Nanobody variants against an IDEAL domain-containing protein

The target is an IDEAL domain-containing protein from Bacillaceae, and the sequence shown may be a single domain of it. Its site combines one face of a helix with neighbouring strands and loops.

Target sequence: MDVNGKIIQGEFDRINDEFVLNQVKHFTTQSTLNKDQMDSIYDYLMNHKDEEDGQILTLNEQMLVRLSQEESSQFIEDLNQIRDLYE

Starting nanobody (VHH): EVQLVESGGGLVQPGGSLRLSCAASGFTFGPMLDYWVRQAPGKGLEWVSEIKDDGSNPKYPQSVRGRFTISRDNAKNTLYLQMNSLRPEDTAVYYCAKDSVLSVRSITIRSPVVRGQGTLVTVSS

In silico complex, binder last:
């Protein structure tokens, strides 16, 4: 099932109960996240949502992606929708 | 919320030693990376040392390697920087700081959390 959020895109695999993250902003990646891993990212971003300087992501251990405070909020919204897909 | 207070700065002669302390109060969430940066007069911030909040994996740039030692006392929630063989070039305001870090699969997120007000170290004859 394709998921197209404001900041992220990917596919939810209902057979394995996992989300395959394929894109953050305009950067391509591939990370498979189970529910616990998804919840860890969500909780982290929620705890840092008020940071005016935003966050720095490293994707595939190589690619640096800067998220502004607004982009972090959009990321949280996207994750919250995906979290409802897990059993 | 977390607050950091540095202490231990002062005037010291070249070749001397100082130990900086950074006392933390408040709570942090998840894994943290503790570090020192310094700012010499009229210059930008320079990274000086870092350590994981469990006291493991200390790291140093070449400019201070062998002279400076970072450590933690977890019982006191205090970060230390032992500075030996000080040189005039080490003159700066030294700041301690904490960044939050999460690693999941091949994704890492690092967030600045807090920086102290700084302590002045002057190395001069």
């Amino acid at each position: 099932m394709d998921v197209n959020g404001k900041i992220i895109q990917g596919e939810f695999d209902r057979i394995n109960d996992e989300f395959v993250l394929n894109q953050v902003k305009h950067f391509t990646t591939q990370s498979t996240l189970n529910k616990d891993q998804m919840d860890s990212i969500y909780d982290y971003l929620m705890n840092h949502k008020d940071e005016e300087d935003g966050q720095i992501l490293t994707l595939n251990e190589q690619m640096l992606v800067r998220l502004s405070q607004e982009e972090s909020s959009q990321f949280i919204e996207d994750l919250n929708q995906i979290r409802d897909l897990y059993e | 919320e977390v607050q950091l207070v540095e202490s231990g700065g002062g005037l010291v002669q070249p070749g001397g030693s100082l130990r900086l302390s950074c006392a933390a109060s408040g709570f942090t969430f998840g894994p943290m990376l503790d570090y020192w940066v310094r700012q010499a007069p009229g210059k930008g911030l320079e990274w000086v040392s870092e350590i994981k909040d469990d006291g493991s994996n200390p790291k140093y740039p070449q400019s201070v390697r062998g002279r400076f030692t970072i450590s933690r006392d977890n019982a006191k929630n205090t970060l230390y920087l032992q500075m030996n063989s000080l040189r005039p070039e080490d003159t700066a305001v030294y700041y301690c700081a904490k960044d939050s870090v999460l690693s999941v699969r091949s994704i890492t997120i690092r967030s600045p959390v807090v920086r102290g007000q700084g302590t002045l170290v002057t190395v001069s004859s």

Every structure and binding outcome here comes from computation, not measurement. Residues are numbered sequentially along each chain, without an antibody scheme.

The starting nanobody meets the target through its CDR3 loop. Binder Ser100, Leu102 and Val104 lie along the helix carrying target Gln37, Ile41, Tyr44 and His48, while binder Ser106, Thr108 and Arg110 pair backbone to backbone with target Asn60, Thr58 and Ile56. Each variant is made from, and compared with, the best design so far, called the template.

Q: Binder Pro112 in CDR3 only grazes target Glu51 and Gly54. Is predicted binding up, down or flat after P112D?

A: Down, so the template stays. The variant has no reliable pose, but the added negative charge may be repelled by the target loop bearing Glu51 and Asp53.

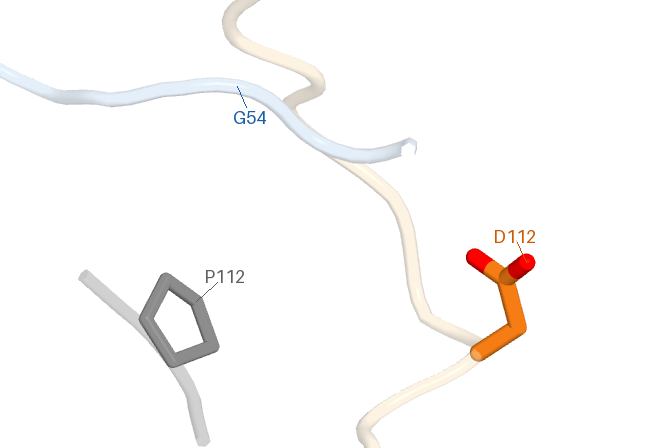
P112D is laid onto the template's pose near target Gly54, with the old side chain gray, the new one orange and the target blue. The close-ups each come from a single predicted structure, whose polar contacts are dashed; the discussion ignores those that don't recur across predictions.

Q: Binder Ile107 rests against target Ser31 and Leu59. Would the I107H variant be expected to outcompete the template?

A: No, it is predicted to lose badly. Its placement is uncertain, but a polar ring is probably a poor substitute for an aliphatic side chain beside target Leu59.

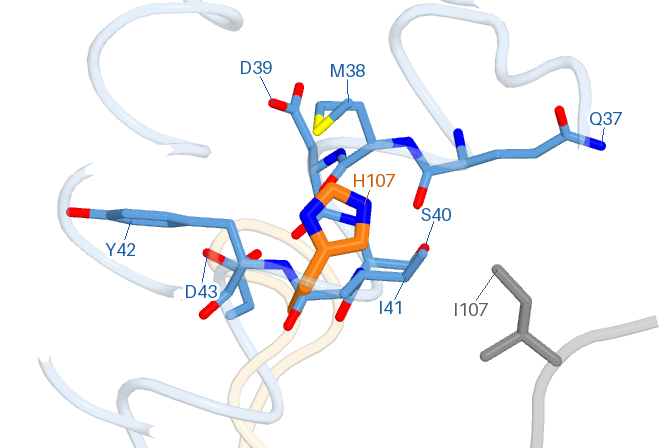
I107H is laid onto the template's pose, with target residues Gln37 through Asp43 drawn.

Q: Binder Ser106 hydrogen-bonds to target Ser31 and pairs with the Asn60 backbone. True or false: S106Y boosts predicted affinity.

A: False; predicted affinity stays about level, and serine remains. Tyrosine keeps the backbone pairing but loses the bond to target Ser31. Binder Arg105 gains a backbone bond to that serine, perhaps compensating, while binder Ser111 loses its backbone bond to target Tyr44.

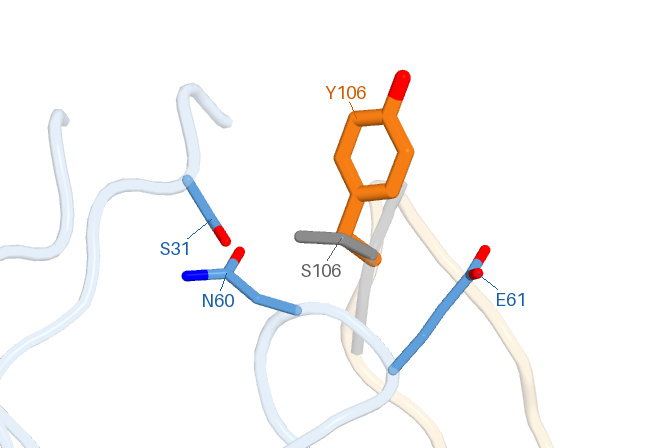
S106Y is shown with target Ser31, Asn60 and Glu61.

Q: Binder Val104 sits against target Gln37 and Ile41, and binder Ile107 against target Ser31 and Leu59. Would V104Y/I107W bind more weakly than the template, or more strongly?

A: Far more weakly, the prediction says, and no dependable pose emerges. The aromatic rings may be too bulky, though the blame cannot be divided between them.

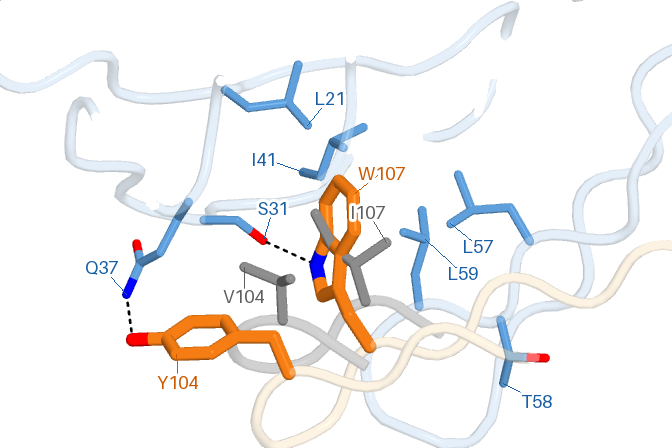
V104Y/I107W is shown with target Ser31, Gln37, Ile41 and Leu59.

Q: Binder Ser111 hydrogen-bonds to target Tyr44 and Gln55 and leans on His48. Does S111T send predicted binding up, down or neither?

A: Up, and S111T joins the template. Threonine keeps the side-chain bonds and the His48 contact and adds packing against target Glu51 and Gln55, though the backbone bond to Tyr44 is absent in this model. Its extra methyl group probably fills spare room while the hydroxyl is preserved.

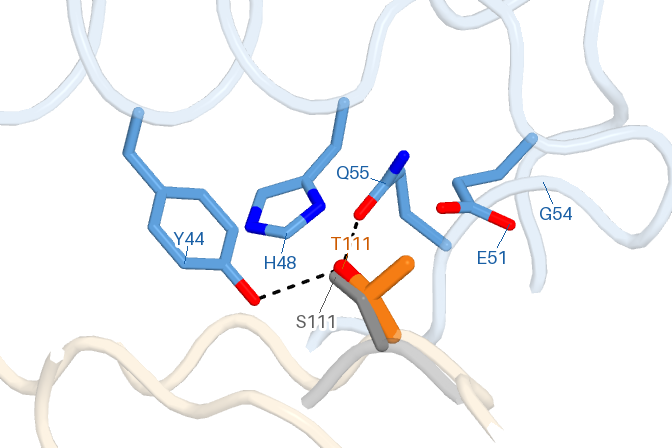
S111T is shown with target Tyr44, His48, Glu51 and Gln55.

Q: Binder Val101 just brushes target Tyr44. Would the V101I variant outcompete the template?

A: Plausibly not; the two are predicted to be evenly matched, and valine stays. Isoleucine makes the same glancing contact, so its extra carbon seems to find nothing to fill.

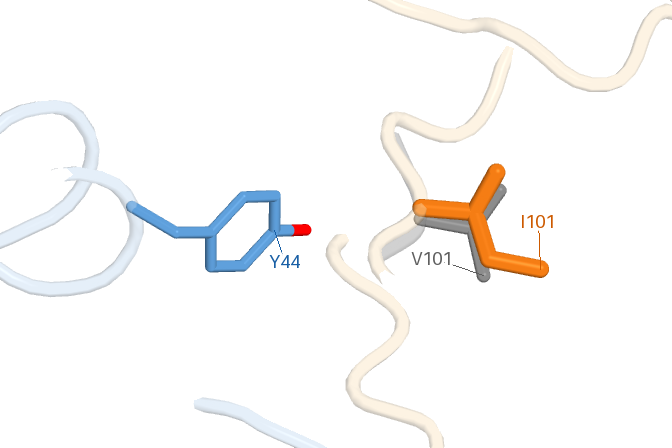
V101I is shown with target Tyr44.

Q: Binder Thr111 hydrogen-bonds to target Tyr44 and Gln55 and fits against His48, Glu51 and Gln55. True or false: T111F raises predicted affinity.

A: False; predicted affinity falls sharply, and the binder cannot be placed with confidence. Phenylalanine lacks the hydroxyl and probably overfills the space.

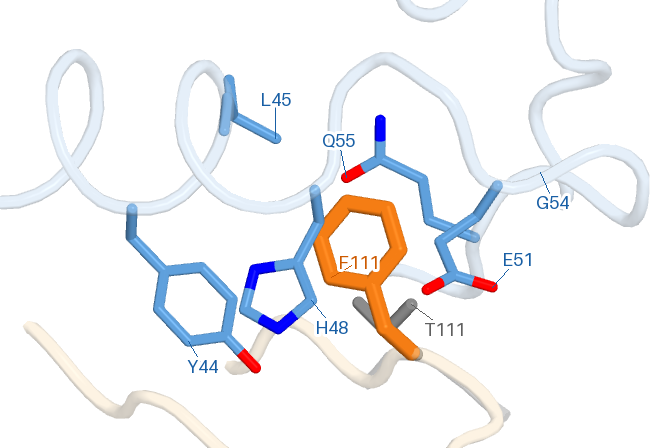
T111F is shown with target Tyr44, Leu45, His48, Glu51 and Gln55.

Q: Binder Gly30 in CDR1 makes no consistent contact with the target. Would G30E weaken binding or strengthen it?

A: It is predicted to strengthen it, and G30E is carried forward. Glu30 hydrogen-bonds to target His48, which likely gives the binder a foothold outside CDR3.

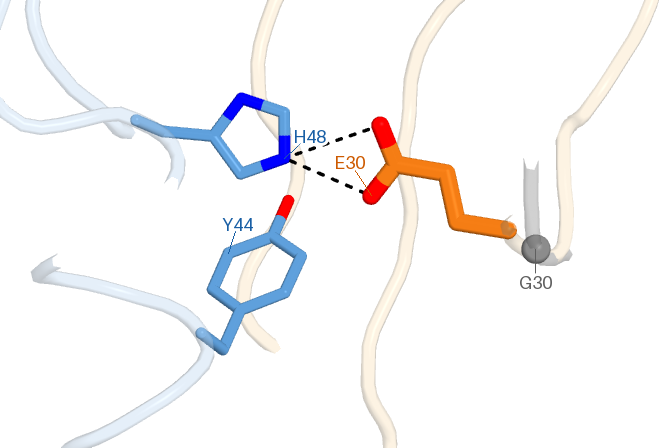
G30E is shown with target Tyr44 and His48.

Q: Binder Leu102 lies against target Ile41 and Tyr44, while binder Ser106 bonds to target Ser31 and, in this template, the backbones of Asn60 and Glu61. Up, down or flat: predicted binding after L102N/S106Q?

A: Far down, with no trustworthy pose. Losing leucine's hydrophobic contact with the helix is a plausible cause, but the pair does not isolate either mutation.

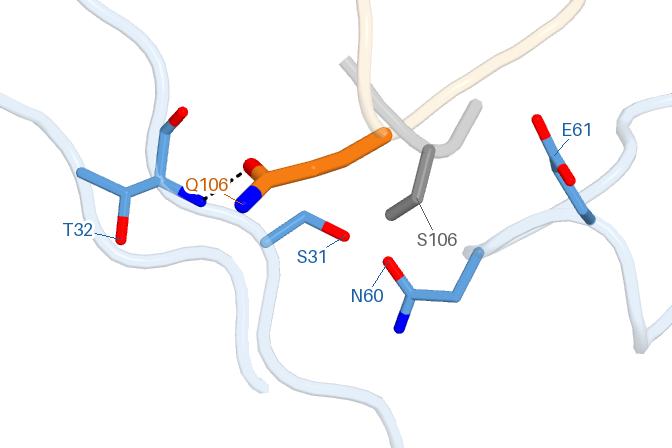
S106Q is shown with target Ser31, Thr32, Asn60 and Glu61.

Q: Binder Leu33 in CDR1 has no lasting target contact, and binder Pro112 skims target Glu51 and Gly54. Would L33I/P112K outcompete the template?

A: Yes, it is predicted to, and both mutations enter the template. Lys112 forms a salt bridge with target Asp53, while Ile33 still makes no regular contact. Charge pairing is a reasonable explanation, but neither mutation is tested alone.

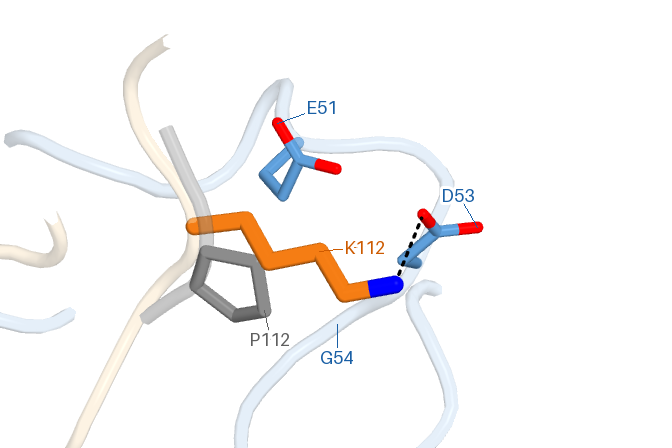
P112K is shown with target Glu51, Asp53 and Gly54.

Q: Binder Arg105 hydrogen-bonds to the backbone of target Thr32 and rests on Gln37. True or false: R105Y improves predicted affinity.

A: False; computed affinity is about the same, and arginine stays. Tyrosine settles against target Ser31 instead, and binder Ile107 picks up target Leu33, so gains may offset losses.

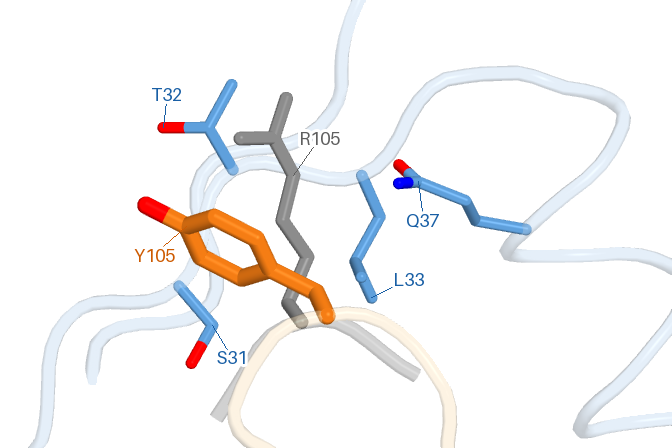
R105Y is shown with target Ser31, Thr32, Leu33 and Gln37.

Q: Binder Leu102 covers target Ile41 and Tyr44. Would the L102G variant bind more weakly or more strongly?

A: Much more weakly, by prediction, and its pose is unresolved. Glycine removes the hydrophobic side chain and makes the loop more flexible, either of which could account for the loss.

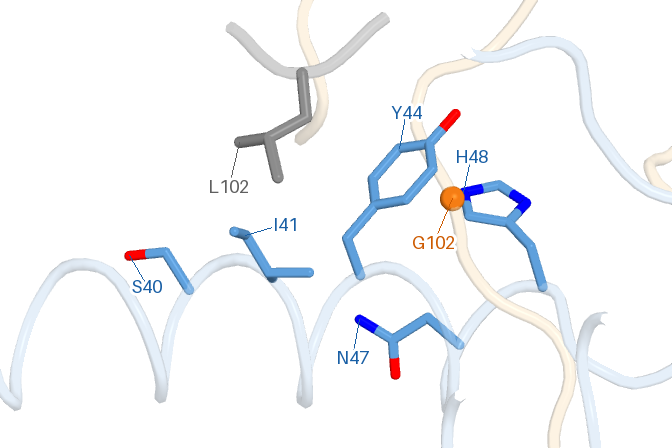
L102G is laid onto the template's pose, with target Ser40, Ile41, Tyr44, Asn47 and His48.

Q: In the current template, binder Thr111 bonds to target Tyr44 through both backbone and side chain, and touches His48, Glu51 and Gln55. Is modelled binding up, down or flat after T111H?

A: Far down. Histidine keeps the packing partners and hydrogen-bonds to target Tyr44 and His48, but the backbone bond disappears and binder Ser100 loses its bond to target His48. The larger ring may disturb this network, though the contacts do not fully explain so large a drop.

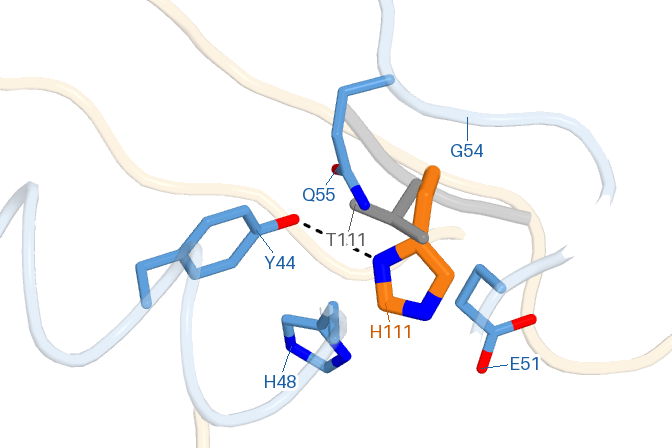
T111H is shown with target Tyr44, His48, Glu51 and Gln55.

Q: Binder Ser106 now hydrogen-bonds to target Ser31 and Asn60, besides pairing with the Asn60 backbone. Would S106I outcompete the template?

A: No, it is expected to lose by a wide margin, and no clear pose is found. Since tyrosine is tolerated here, size alone is an unlikely cause. A nonpolar side chain that branches next to the backbone may hinder the pairing.

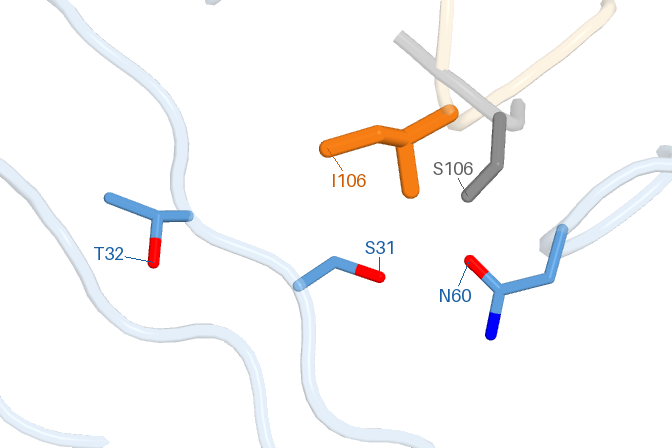
S106I is shown with target Ser31, Thr32 and Asn60.

Q: Binder Ser106 bonds to target Ser31 and Asn60, and binder Lys112 pairs with target Asp53. True or false: S106D/K112N boosts predicted affinity.

A: False; predicted affinity holds roughly level, and the template is unchanged. Asn112 loses the salt bridge and only grazes target Glu51, while Asp106 bonds to target Ser31 and the backbones of Asn60 and Glu61. Binder Ser100, Ile107 and Thr111 gain contacts with target His48, Leu33 and Gln55, respectively. These may offset the lost bridge, or the bridge may contribute little.

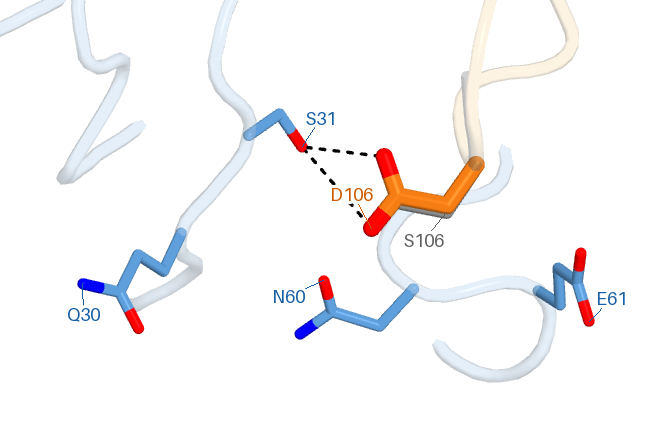
S106D is shown with target Gln30, Ser31, Asn60 and Glu61.

Q: Binder Ile107 contacts target Ser31 and Leu59, and binder Arg110 pairs with the backbone of target Ile56. Would I107Q/R110Y make binding weaker or stronger?

A: Far weaker in the prediction, which leaves the pose in doubt. As with histidine, a polar residue may suit position 107 poorly, but R110Y could also be responsible.

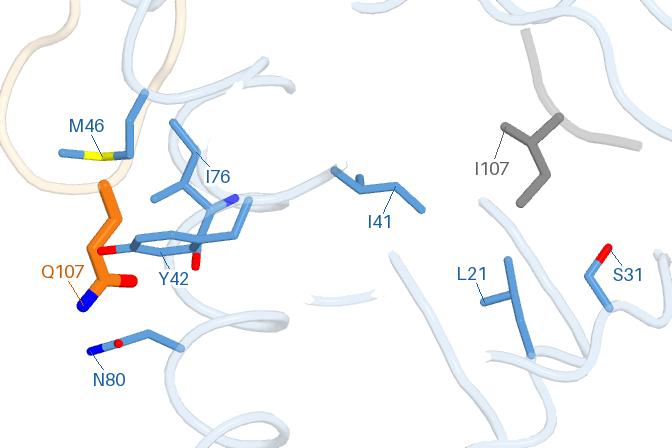
I107Q is laid onto the template's pose, with target residues including Leu21, Ser31 and Ile41.

Q: Binder Arg110 meets the target through its backbone bond to Ile56. Up, down or flat: predicted binding after R110L alone?

A: Steeply down, without a reliable pose. The contacts do not explain this, because leucine could make the same backbone bond. Arginine may support the loop's shape or complement the target's overall negative charge.

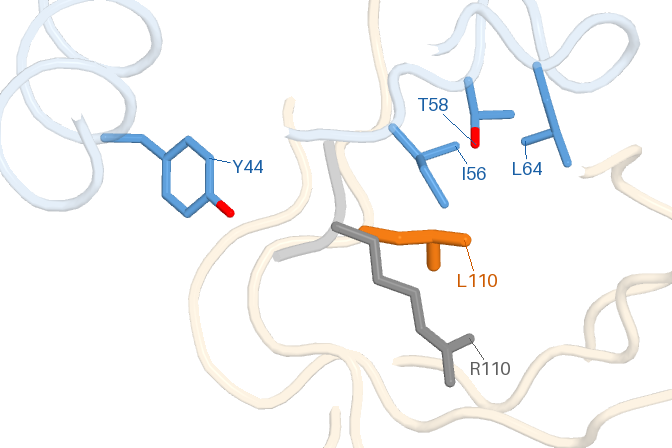
R110L is shown with target Tyr44, Ile56, Thr58 and Leu64.

Q: Binder Thr111 bonds to target Tyr44 and nestles among His48, Glu51 and Gln55. Would the T111E variant outcompete the template?

A: No, it is predicted to lose heavily. Glutamate bonds to target His48 and Gln55 but gives up Tyr44 and sits near the like charge of Glu51. Binder Ser100 also loses its bond to target His48. Repulsion and crowding probably both contribute.

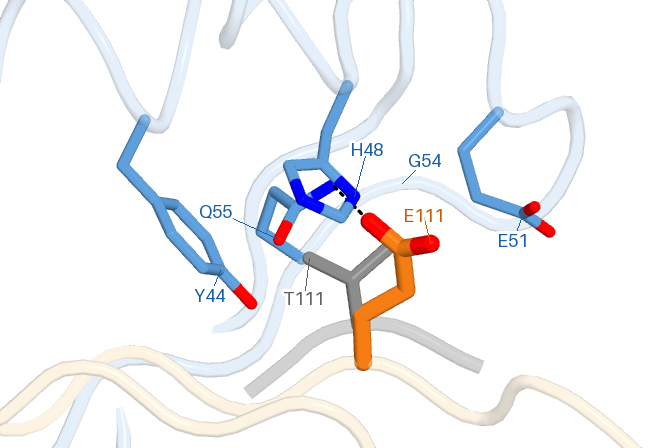
T111E is shown with target Tyr44, His48, Glu51 and Gln55.

The best design overall carries G30E/L33I/S111T/P112K. It is predicted to bind far better than the starting nanobody, and its interface is modelled with confidence.

Final sequence: EVQLVESGGGLVQPGGSLRLSCAASGFTFEPMIDYWVRQAPGKGLEWVSEIKDDGSNPKYPQSVRGRFTISRDNAKNTLYLQMNSLRPEDTAVYYCAKDSVLSVRSITIRTKVVRGQGTLVTVSS

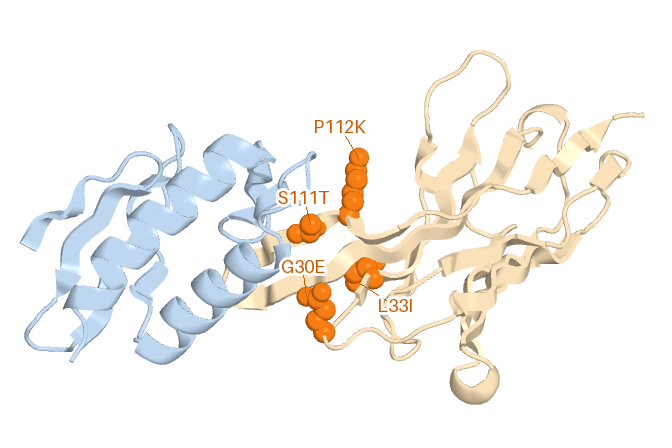
The final complex is shown with the target pale blue, the binder pale orange and the side chains that differ from the start as orange spheres.

For this target, the predictions favor a CDR3 whose backbone at positions 106, 108 and 110 pairs with target Asn60, Thr58 and Ile56, flanked by aliphatic side chains. Binder Leu102 and Val104 cover the helix around target Ile41, binder Ile107 meets target Leu59, and binder Ile109 lies against target Tyr44, Leu45, Gln55 and Leu57.

Around target Tyr44 and His48, they favor small hydroxyl-bearing residues, serine at binder position 100 and threonine at 111, with Glu30 reaching in from CDR1. Lysine at 112 suits target Asp53, although its predicted benefit is seen only together with Ile33. Binder positions 101 and 105 tolerate the substitutions tried, as 106 does tyrosine or, alongside K112N, aspartate.

The predictions argue against stripping the side chain from binder position 102, isoleucine at 106, histidine at 107, leucine at 110, large or acidic residues at 111 and aspartate at 112. Polar residues at 102 and bulky aromatics at 104 and 107 also look unfavorable, though that evidence comes only from paired mutations.